Binding this bacterial archease domain-containing protein means covering greasy side chains that lie right next to charged ones. The site combines a helix, neighbouring strands and loops, where phenylalanine, valine and leucine mingle with lysine and aspartate. A binder has to bury the former without stranding the latter away from water or a partner.

The target sequence: MEKMRRQNLKSQDWFKSFDHTADLGACLNADSLEGLVRQGALALLFFTINPATVEANQEKSFEIEFDSPEQLLVRTLSKLVFLFDCEGFLTRNMELEISGNKALVKIFGEIYDKNKHQTKHLIKAITWGGLEVKIENGKYLATVIFDD

The starting design, a 75-residue helical minibinder: SEEEFLKEALEIIEKAKEIGKEVLDGKIKDEKIKKKLIKELKKDLKKLLKADPFLFKSQNDLRKWFKKRAERYLQ

Here is the predicted structure of the unmutated complex.
């Protein structure tokens, strides 16, 4: 599994910004929109739990409608928060198939087990305001803020 | 259509107080604490619905969500 690029938040001006709120954030950098969303999912998991404890032995799928890359990112991550809340599903891996304004999302993971998993942060939502997905030299860039 | 989506989200938010009271009945005796918790959970719910108004497919989804979130706040 590719490691998430979240550490910029702890060592730079971004880290100081989070000291004044209670929010957590991740800087995402991927070669595709699909990869950007997958990195967002891994960042969400990382703040929720130790990713090494989560196996990818169950699969779920759902569809996300979107009008922008920002909306795809936020709606997909919000769905993951919802699935954890309602079903205890921890998303370890993700595949996206984008066609027009719809994405078929396949997620792989397992159900939270208190004897196996120790939660870190309780992520309540994904902050939408100010979110922008940028494309520079074929790279997709975004900073996502998680509300805990 | 976006108008239909927003209407559904508003209906879910309107039912949230009623469902919150139902879920927390017998679990929290202090009415002031119960009301404050329901208010906080409605704030969380609004953020989720703003991102995707179709996130909750039934009232049962909303009850499950409310119960789980309330348990987190009570820990």
């Amino acid at each position: 599994m590719e490691k998430m690029r979240r550490q910029n938040l702890k060592s730079q001006d971004w880290f100081k910004s989070f000291d004044h709120t209670a929010d957590l954030g991740a800087c995402l950098n991927a070669d595709s929109l699909e990869g950007l969303v997958r990195q967002g999912a891994l960042a969400l998991l990382f703040f929720t739990i130790n990713p090494a404890t989560v196996e990818a032995n169950q699969e779920k799928s759902f569809e996300i409608e979107f009008d922008s890359p920002e909306q795809l990112l936020v709606r997909t991550l919000s769905k993951l928060v919802f699935l954890f809340d309602c079903e205890g599903f921890l998303t370890r891996n993700m595949e996206l198939e984008i066609s027009g304004n719809k994405a078929l999302v396949k997620i792989f993971g397992e159900i939270y087990d208190k004897n196996k998993h120790q939660t870190k942060h309780l992520i309540k939502a994904i902050t939408w305001g100010g979110l922008e997905v940028k494309i520079e030299n074929g790279k997709y860039l975004a900073t996502v803020i998680f509300d805990d | 259509s976006e108008e239909e989506f927003l209407k559904e989200a508003l209906e879910i938010i309107e039912k949230a107080k009623e469902i919150g009271k139902e879920v927390l009945d017998g679990k929290i005796k202090d009415e002031k604490i119960k009301k404050k918790l329901i208010k906080e959970l409605k704030k969380d719910l609004k953020k989720l619905l703003k991102a995707d108004p179709f996130l909750f497919k039934s009232q049962n989804d909303l009850r499950k969500w409310f119960k789980k979130r309330a348990e987190r706040y009570l820990q």

Every structure and outcome here is a computer prediction of the interface, with no laboratory measurement behind it. All mutations are in the binder, and each trial is compared with the working design, the best one so far.

Trial 1 makes A51L/L55I. The backbone of A51 hydrogen-bonds to target R75, and L55, in a loop, rests on target K79 and F82. The modelled interface deteriorates sharply, and no reliable pose emerges. Added bulk at 51 or altered branching at 55 could be responsible.

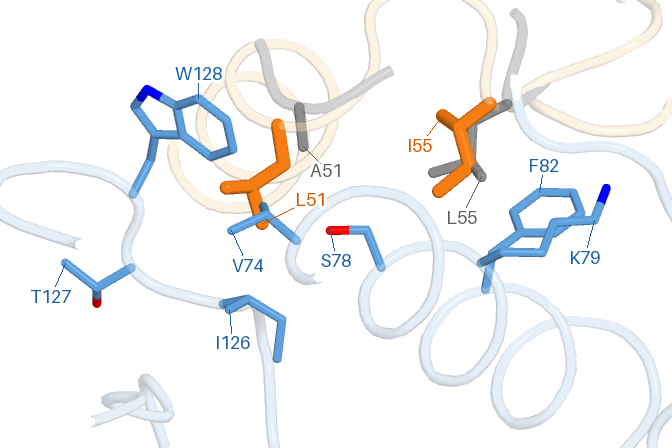
A51L/L55I is overlaid on the earlier pose near target S78, K79, F82 and W128, with old side chains gray, new ones orange and target residues blue. Each close-up shows one of several predicted models, with close polar atoms joined by dashes; only those that persist from model to model count as bonds in the text.

Trial 2, L55Y/F56L, changes two loop residues that both lie against target F82. The modelled interface deteriorates greatly, leaving the binder's placement uncertain. Moving the aromatic ring one position along may spoil the fit around F82.

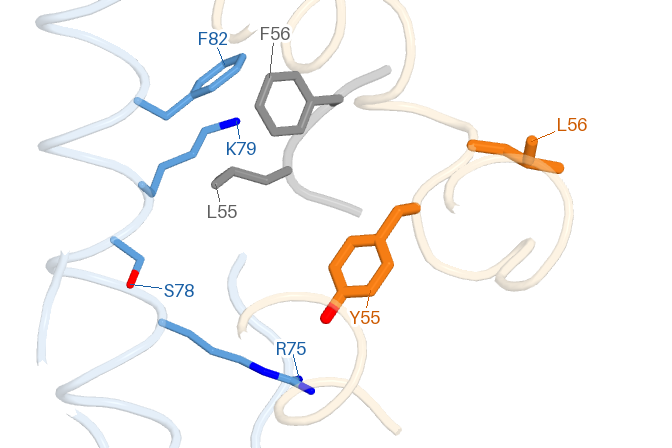
L55Y/F56L is overlaid on the earlier pose near target K79 and F82.

Trial 3 tries D61F/R69I in the third helix. D61 touches target F82, while R69 forms a salt bridge with target D85 and a hydrogen bond to the target's K124 backbone. A large deterioration follows, with no dependable pose. Isoleucine can make neither polar interaction, a plausible cost.

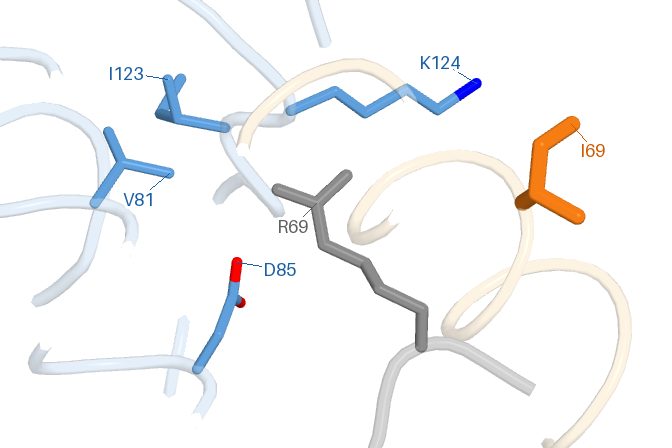
R69I is overlaid on the earlier pose near target D85 and K124.

In trial 4, R69K/E71K shortens the partner of target D85 and reverses a charge that has no steady target contact. The modelled interface deteriorates and the pose is uncertain. Lysine keeps the positive charge at 69, so the loss of that charge cannot be the explanation.

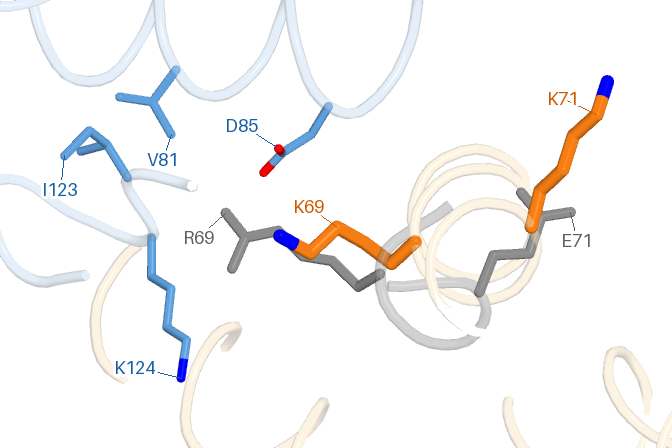
R69K/E71K is shown with target D85, I123 and K124.

Trial 5 is A51I/K68F. A51 offers only its backbone bond to target R75, and K68 leans on target D85. Here the modelled interface improves. I51 keeps that bond and packs against target V74, R75 and W128, while F68 reaches target F84 and L122 as well as D85. The added nonpolar burial probably outweighs two losses: binder R72 leaves target F84, and binder Y73 stops hydrogen-bonding to target K124. Both mutations enter the working design.

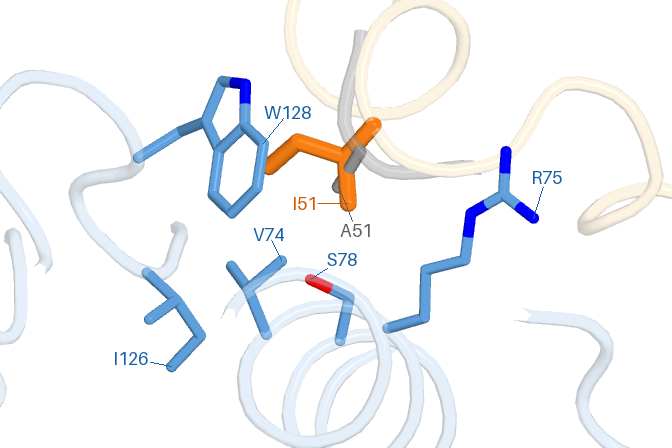
A51I is shown with target V74, R75 and W128.

Trial 6, R63K/R72L, alters two arginines in the third helix. R63 has no steady target partner, and R72 touches target L122. The modelled interface deteriorates heavily, with no trustworthy pose. The contacts do not explain this, since leucine seems a reasonable neighbour for L122.

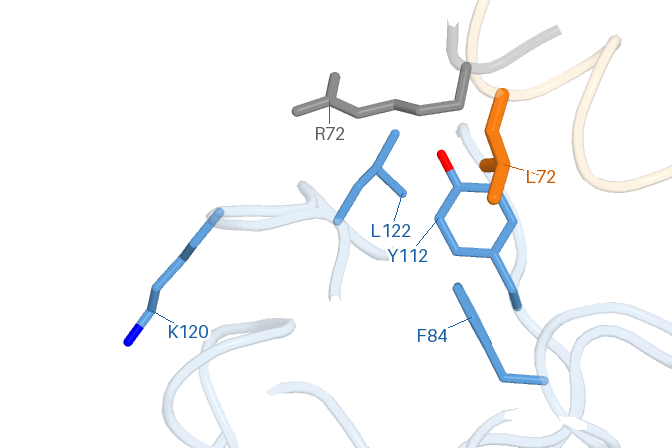
R72L is shown with target F84, Y112 and L122.

Trial 7 introduces D52K/R69F. D52 sits in the loop against target R75, and R69 still pairs with target D85. The deterioration is severe and the binder has no settled position. A lysine beside R75 could be repelled, and phenylalanine offers D85 no countercharge.

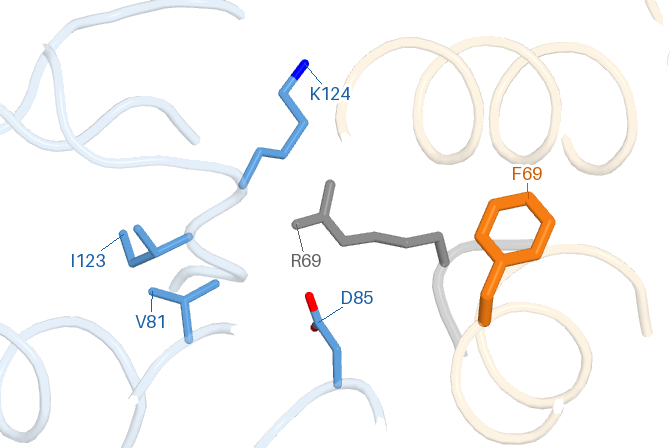
R69F is overlaid on the earlier pose near target D85 and K124.

Trial 8, K64Y/R69D, replaces a lysine resting on target C86 along with the arginine bridging to target D85. The modelled interface deteriorates steeply and yields no reliable pose. Aspartate at 69 would face another aspartate, probably turning attraction into repulsion.

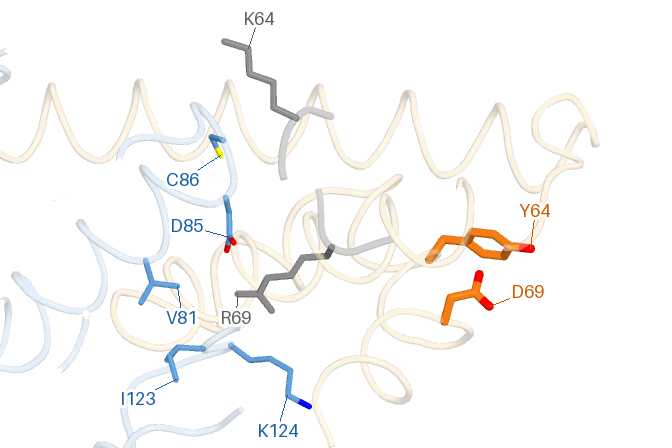
K64Y/R69D is overlaid on the earlier pose near target D85 and C86.

Trial 9 makes L55A/K64V, where L55 covers target K79 and F82, and K64 meets target C86. A large deterioration results, with the pose in doubt. Both replacements are shorter and may leave the target helix poorly covered.

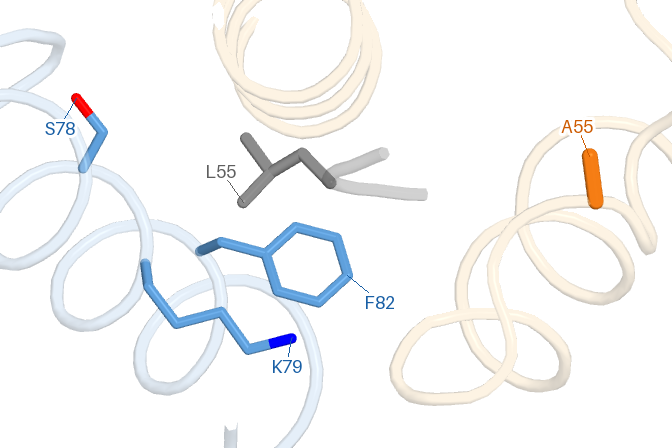
L55A is overlaid on the earlier pose near target S78, K79 and F82.

Trial 10 combines F56L/F68I/R69D. F56 contacts target F82, F68 spans target F84, D85 and L122, and R69 pairs with D85. The modelled interface deteriorates badly, and no convincing pose remains. Losing two rings and setting an acid beside D85 could each contribute.

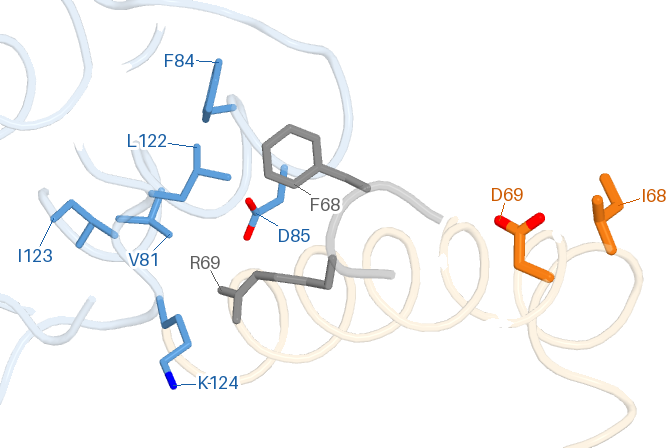
F68I/R69D is overlaid on the earlier pose near target F84, D85 and L122.

Trial 11 is I51S/Q59I/R72L. I51 lies against target V74, R75 and W128, Q59 has no steady contact, and R72 touches target L122. The modelled interface improves. S51 hydrogen-bonds to the target's I126 backbone and, through its own backbone, to target W128. L72 nestles against target F84, Y112 and L122, while I59 stays clear of the target. Elsewhere, binder D44 gains a salt bridge to target K124, binder R69 loses its contacts with K124, and binder D52 loosens from target R75.

The small hydroxyl may suit the strand's exposed backbone, and leucine the nonpolar patch. Yet R72L also appeared in trial 6, so its value seems to depend on its company. All three mutations are carried forward.

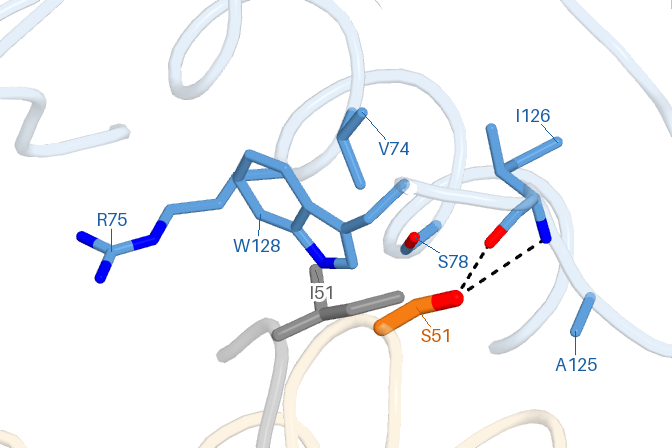
I51S is shown with target S78, I126 and W128.

Trial 12 tries F5D/S51I/W65F. F5, in the first helix, has no steady target contact. S51 bonds to target I126 and W128, and W65 hydrogen-bonds to target D85 while packing on it and C86. The modelled interface deteriorates sharply, without a dependable pose. Isoleucine was accommodated at 51 earlier, so one suspect is the new charge at 5, which might disturb the binder's own fold.

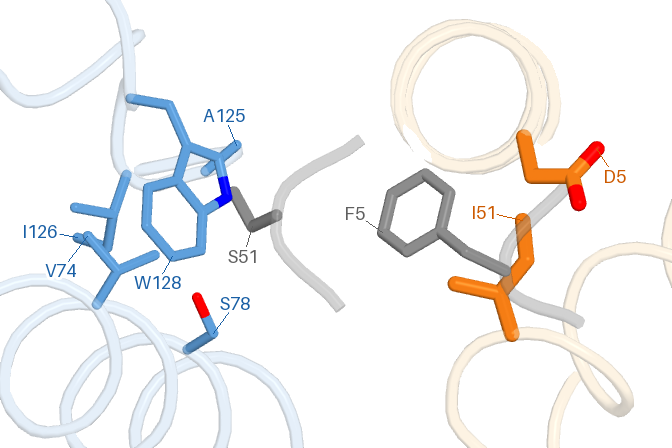
F5D/S51I is overlaid on the earlier pose near target I126 and W128.

Trial 13, L48Y/K50M/S51E, reworks the end of the second helix. L48 packs on target V81, the K50 backbone bonds to target W128, and S51 bonds to both I126 and W128 of the target. The deterioration is large and the placement uncertain. Tyrosine may crowd V81, and glutamate may be hard to bury against the strand.

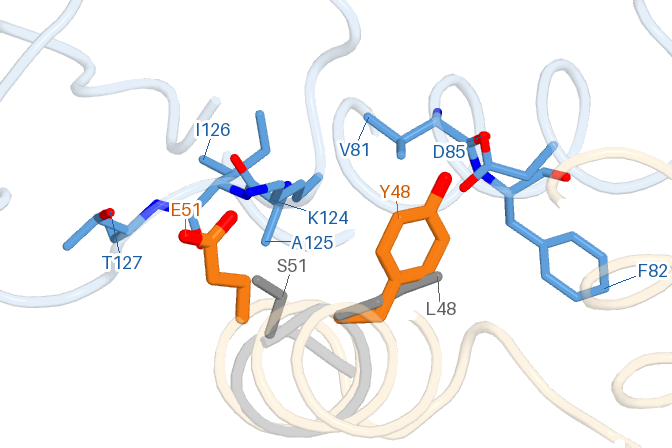
L48Y/S51E is overlaid on the earlier pose near target V81, F82 and I126.

Trial 14 makes K47R/K50I/L55F. K47 forms a salt bridge with target D147 near the like-charged target K124, K50 has its backbone bond to target W128, and L55 covers target S78, K79 and F82. The modelled interface deteriorates greatly. R47 keeps the bridge, but I50 has no steady contact and F55 shifts to target V81 and F82. Binder L48, S51 and F56 lose their respective contacts with target V81, I126 and F82. The larger ring may push its neighbours out of register.

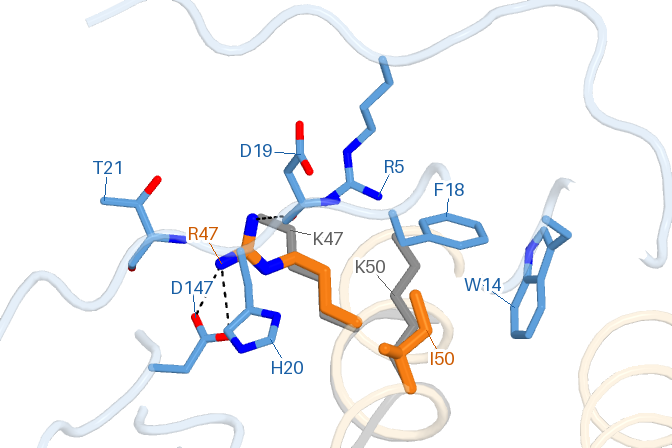
K47R/K50I is shown with the old binder laid onto the new pose, near target D19, H20 and D147.

Trial 15, L48A/S51G, trims the leucine on target V81 and the serine bonded to target I126 and W128. Again the modelled interface deteriorates severely, with no reliable pose. Alanine probably leaves a gap, and glycine both lacks the hydroxyl and tends to loosen helices.

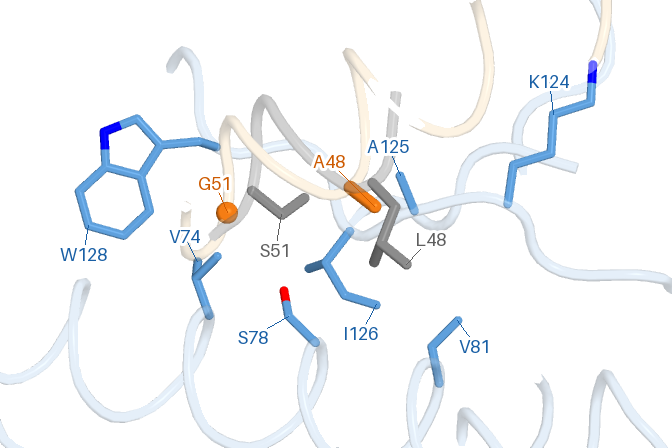
L48A/S51G is shown with target V81, I126 and W128.

Trial 16 introduces L48K/K50I/D52N. L48 rests on target V81, K50 bonds through its backbone to target W128, and D52 only grazes target R75 and S78. A steep deterioration leaves the pose unresolved. A charge against nonpolar V81, close to target K124, is a likely liability.

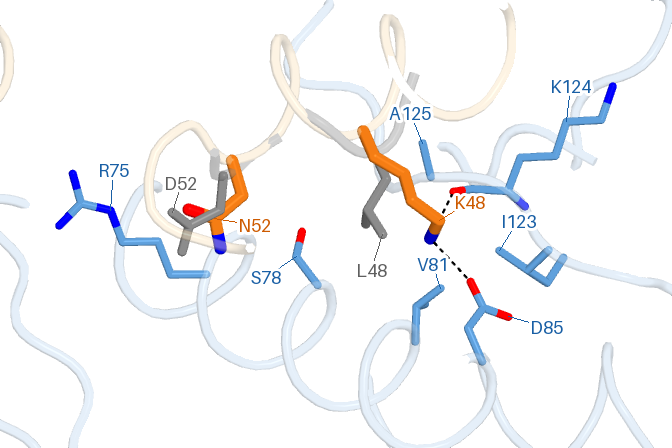
L48K/D52N is shown with target R75, V81 and K124.

Trial 17 pairs W65F/R69K. W65 hydrogen-bonds to target D85 and packs on it and C86. R69 bridges to D85 and at this point bonds to the target's I123 backbone. The modelled interface improves greatly. F65 keeps the packing without the hydrogen bond, and K69 keeps the salt bridge. Binder L48 gains target F82, binder K64 forms a salt bridge with target E87, and binder S51 trades its bond to target I126 for one to target S78.

The slimmer side chains may let the helices settle more snugly. Each mutation appeared earlier in a losing combination, which shows how little a mixed trial proves about any one change. Both are kept.

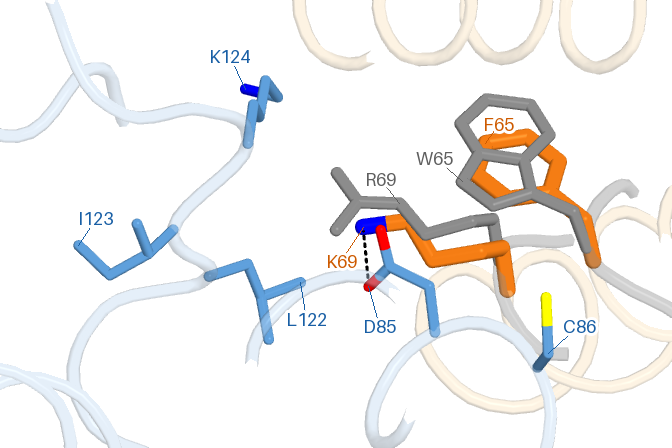
W65F/R69K is shown with target D85, C86 and I123.

This working design is the best overall, with a confidently predicted interface much improved over the start. It carries A51S/Q59I/W65F/K68F/R69K/R72L.

Its sequence: SEEEFLKEALEIIEKAKEIGKEVLDGKIKDEKIKKKLIKELKKDLKKLLKSDPFLFKSINDLRKFFKFKAELYLQ

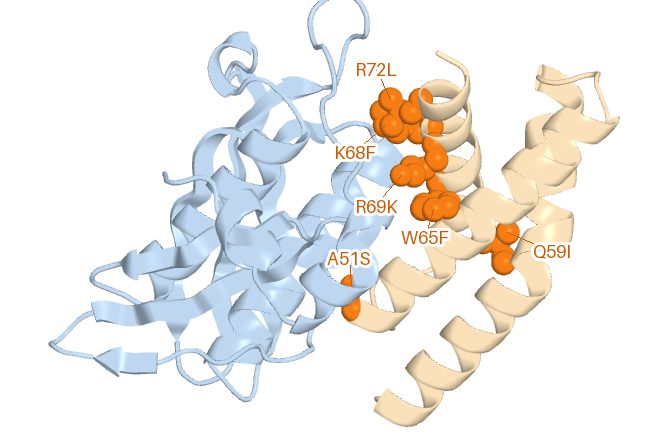
The final complex is shown with the target pale blue, the binder pale orange and the side chains that differ from the start as orange spheres.

For this target, the predictions favor two nonpolar patches secured by well-placed charges. Binder L48, L55 and F56 cover the target helix around V81 and F82, while binder F68 and L72 cover the patch formed by target F84, Y112 and L122. Between them, binder F65 packs on target D85 and C86, and a positive side chain at 69 pairs with D85. Lysines at 47 and 64 reach target D147 and E87, and a small hydroxyl at 51 suits the space by target S78 and W128.

The predictions disfavor variants that remove the positive charge at 69, replace the leucines at 48 or 55, or take the ring from 56. No mutation was tested alone, so these preferences are best read as belonging to combinations.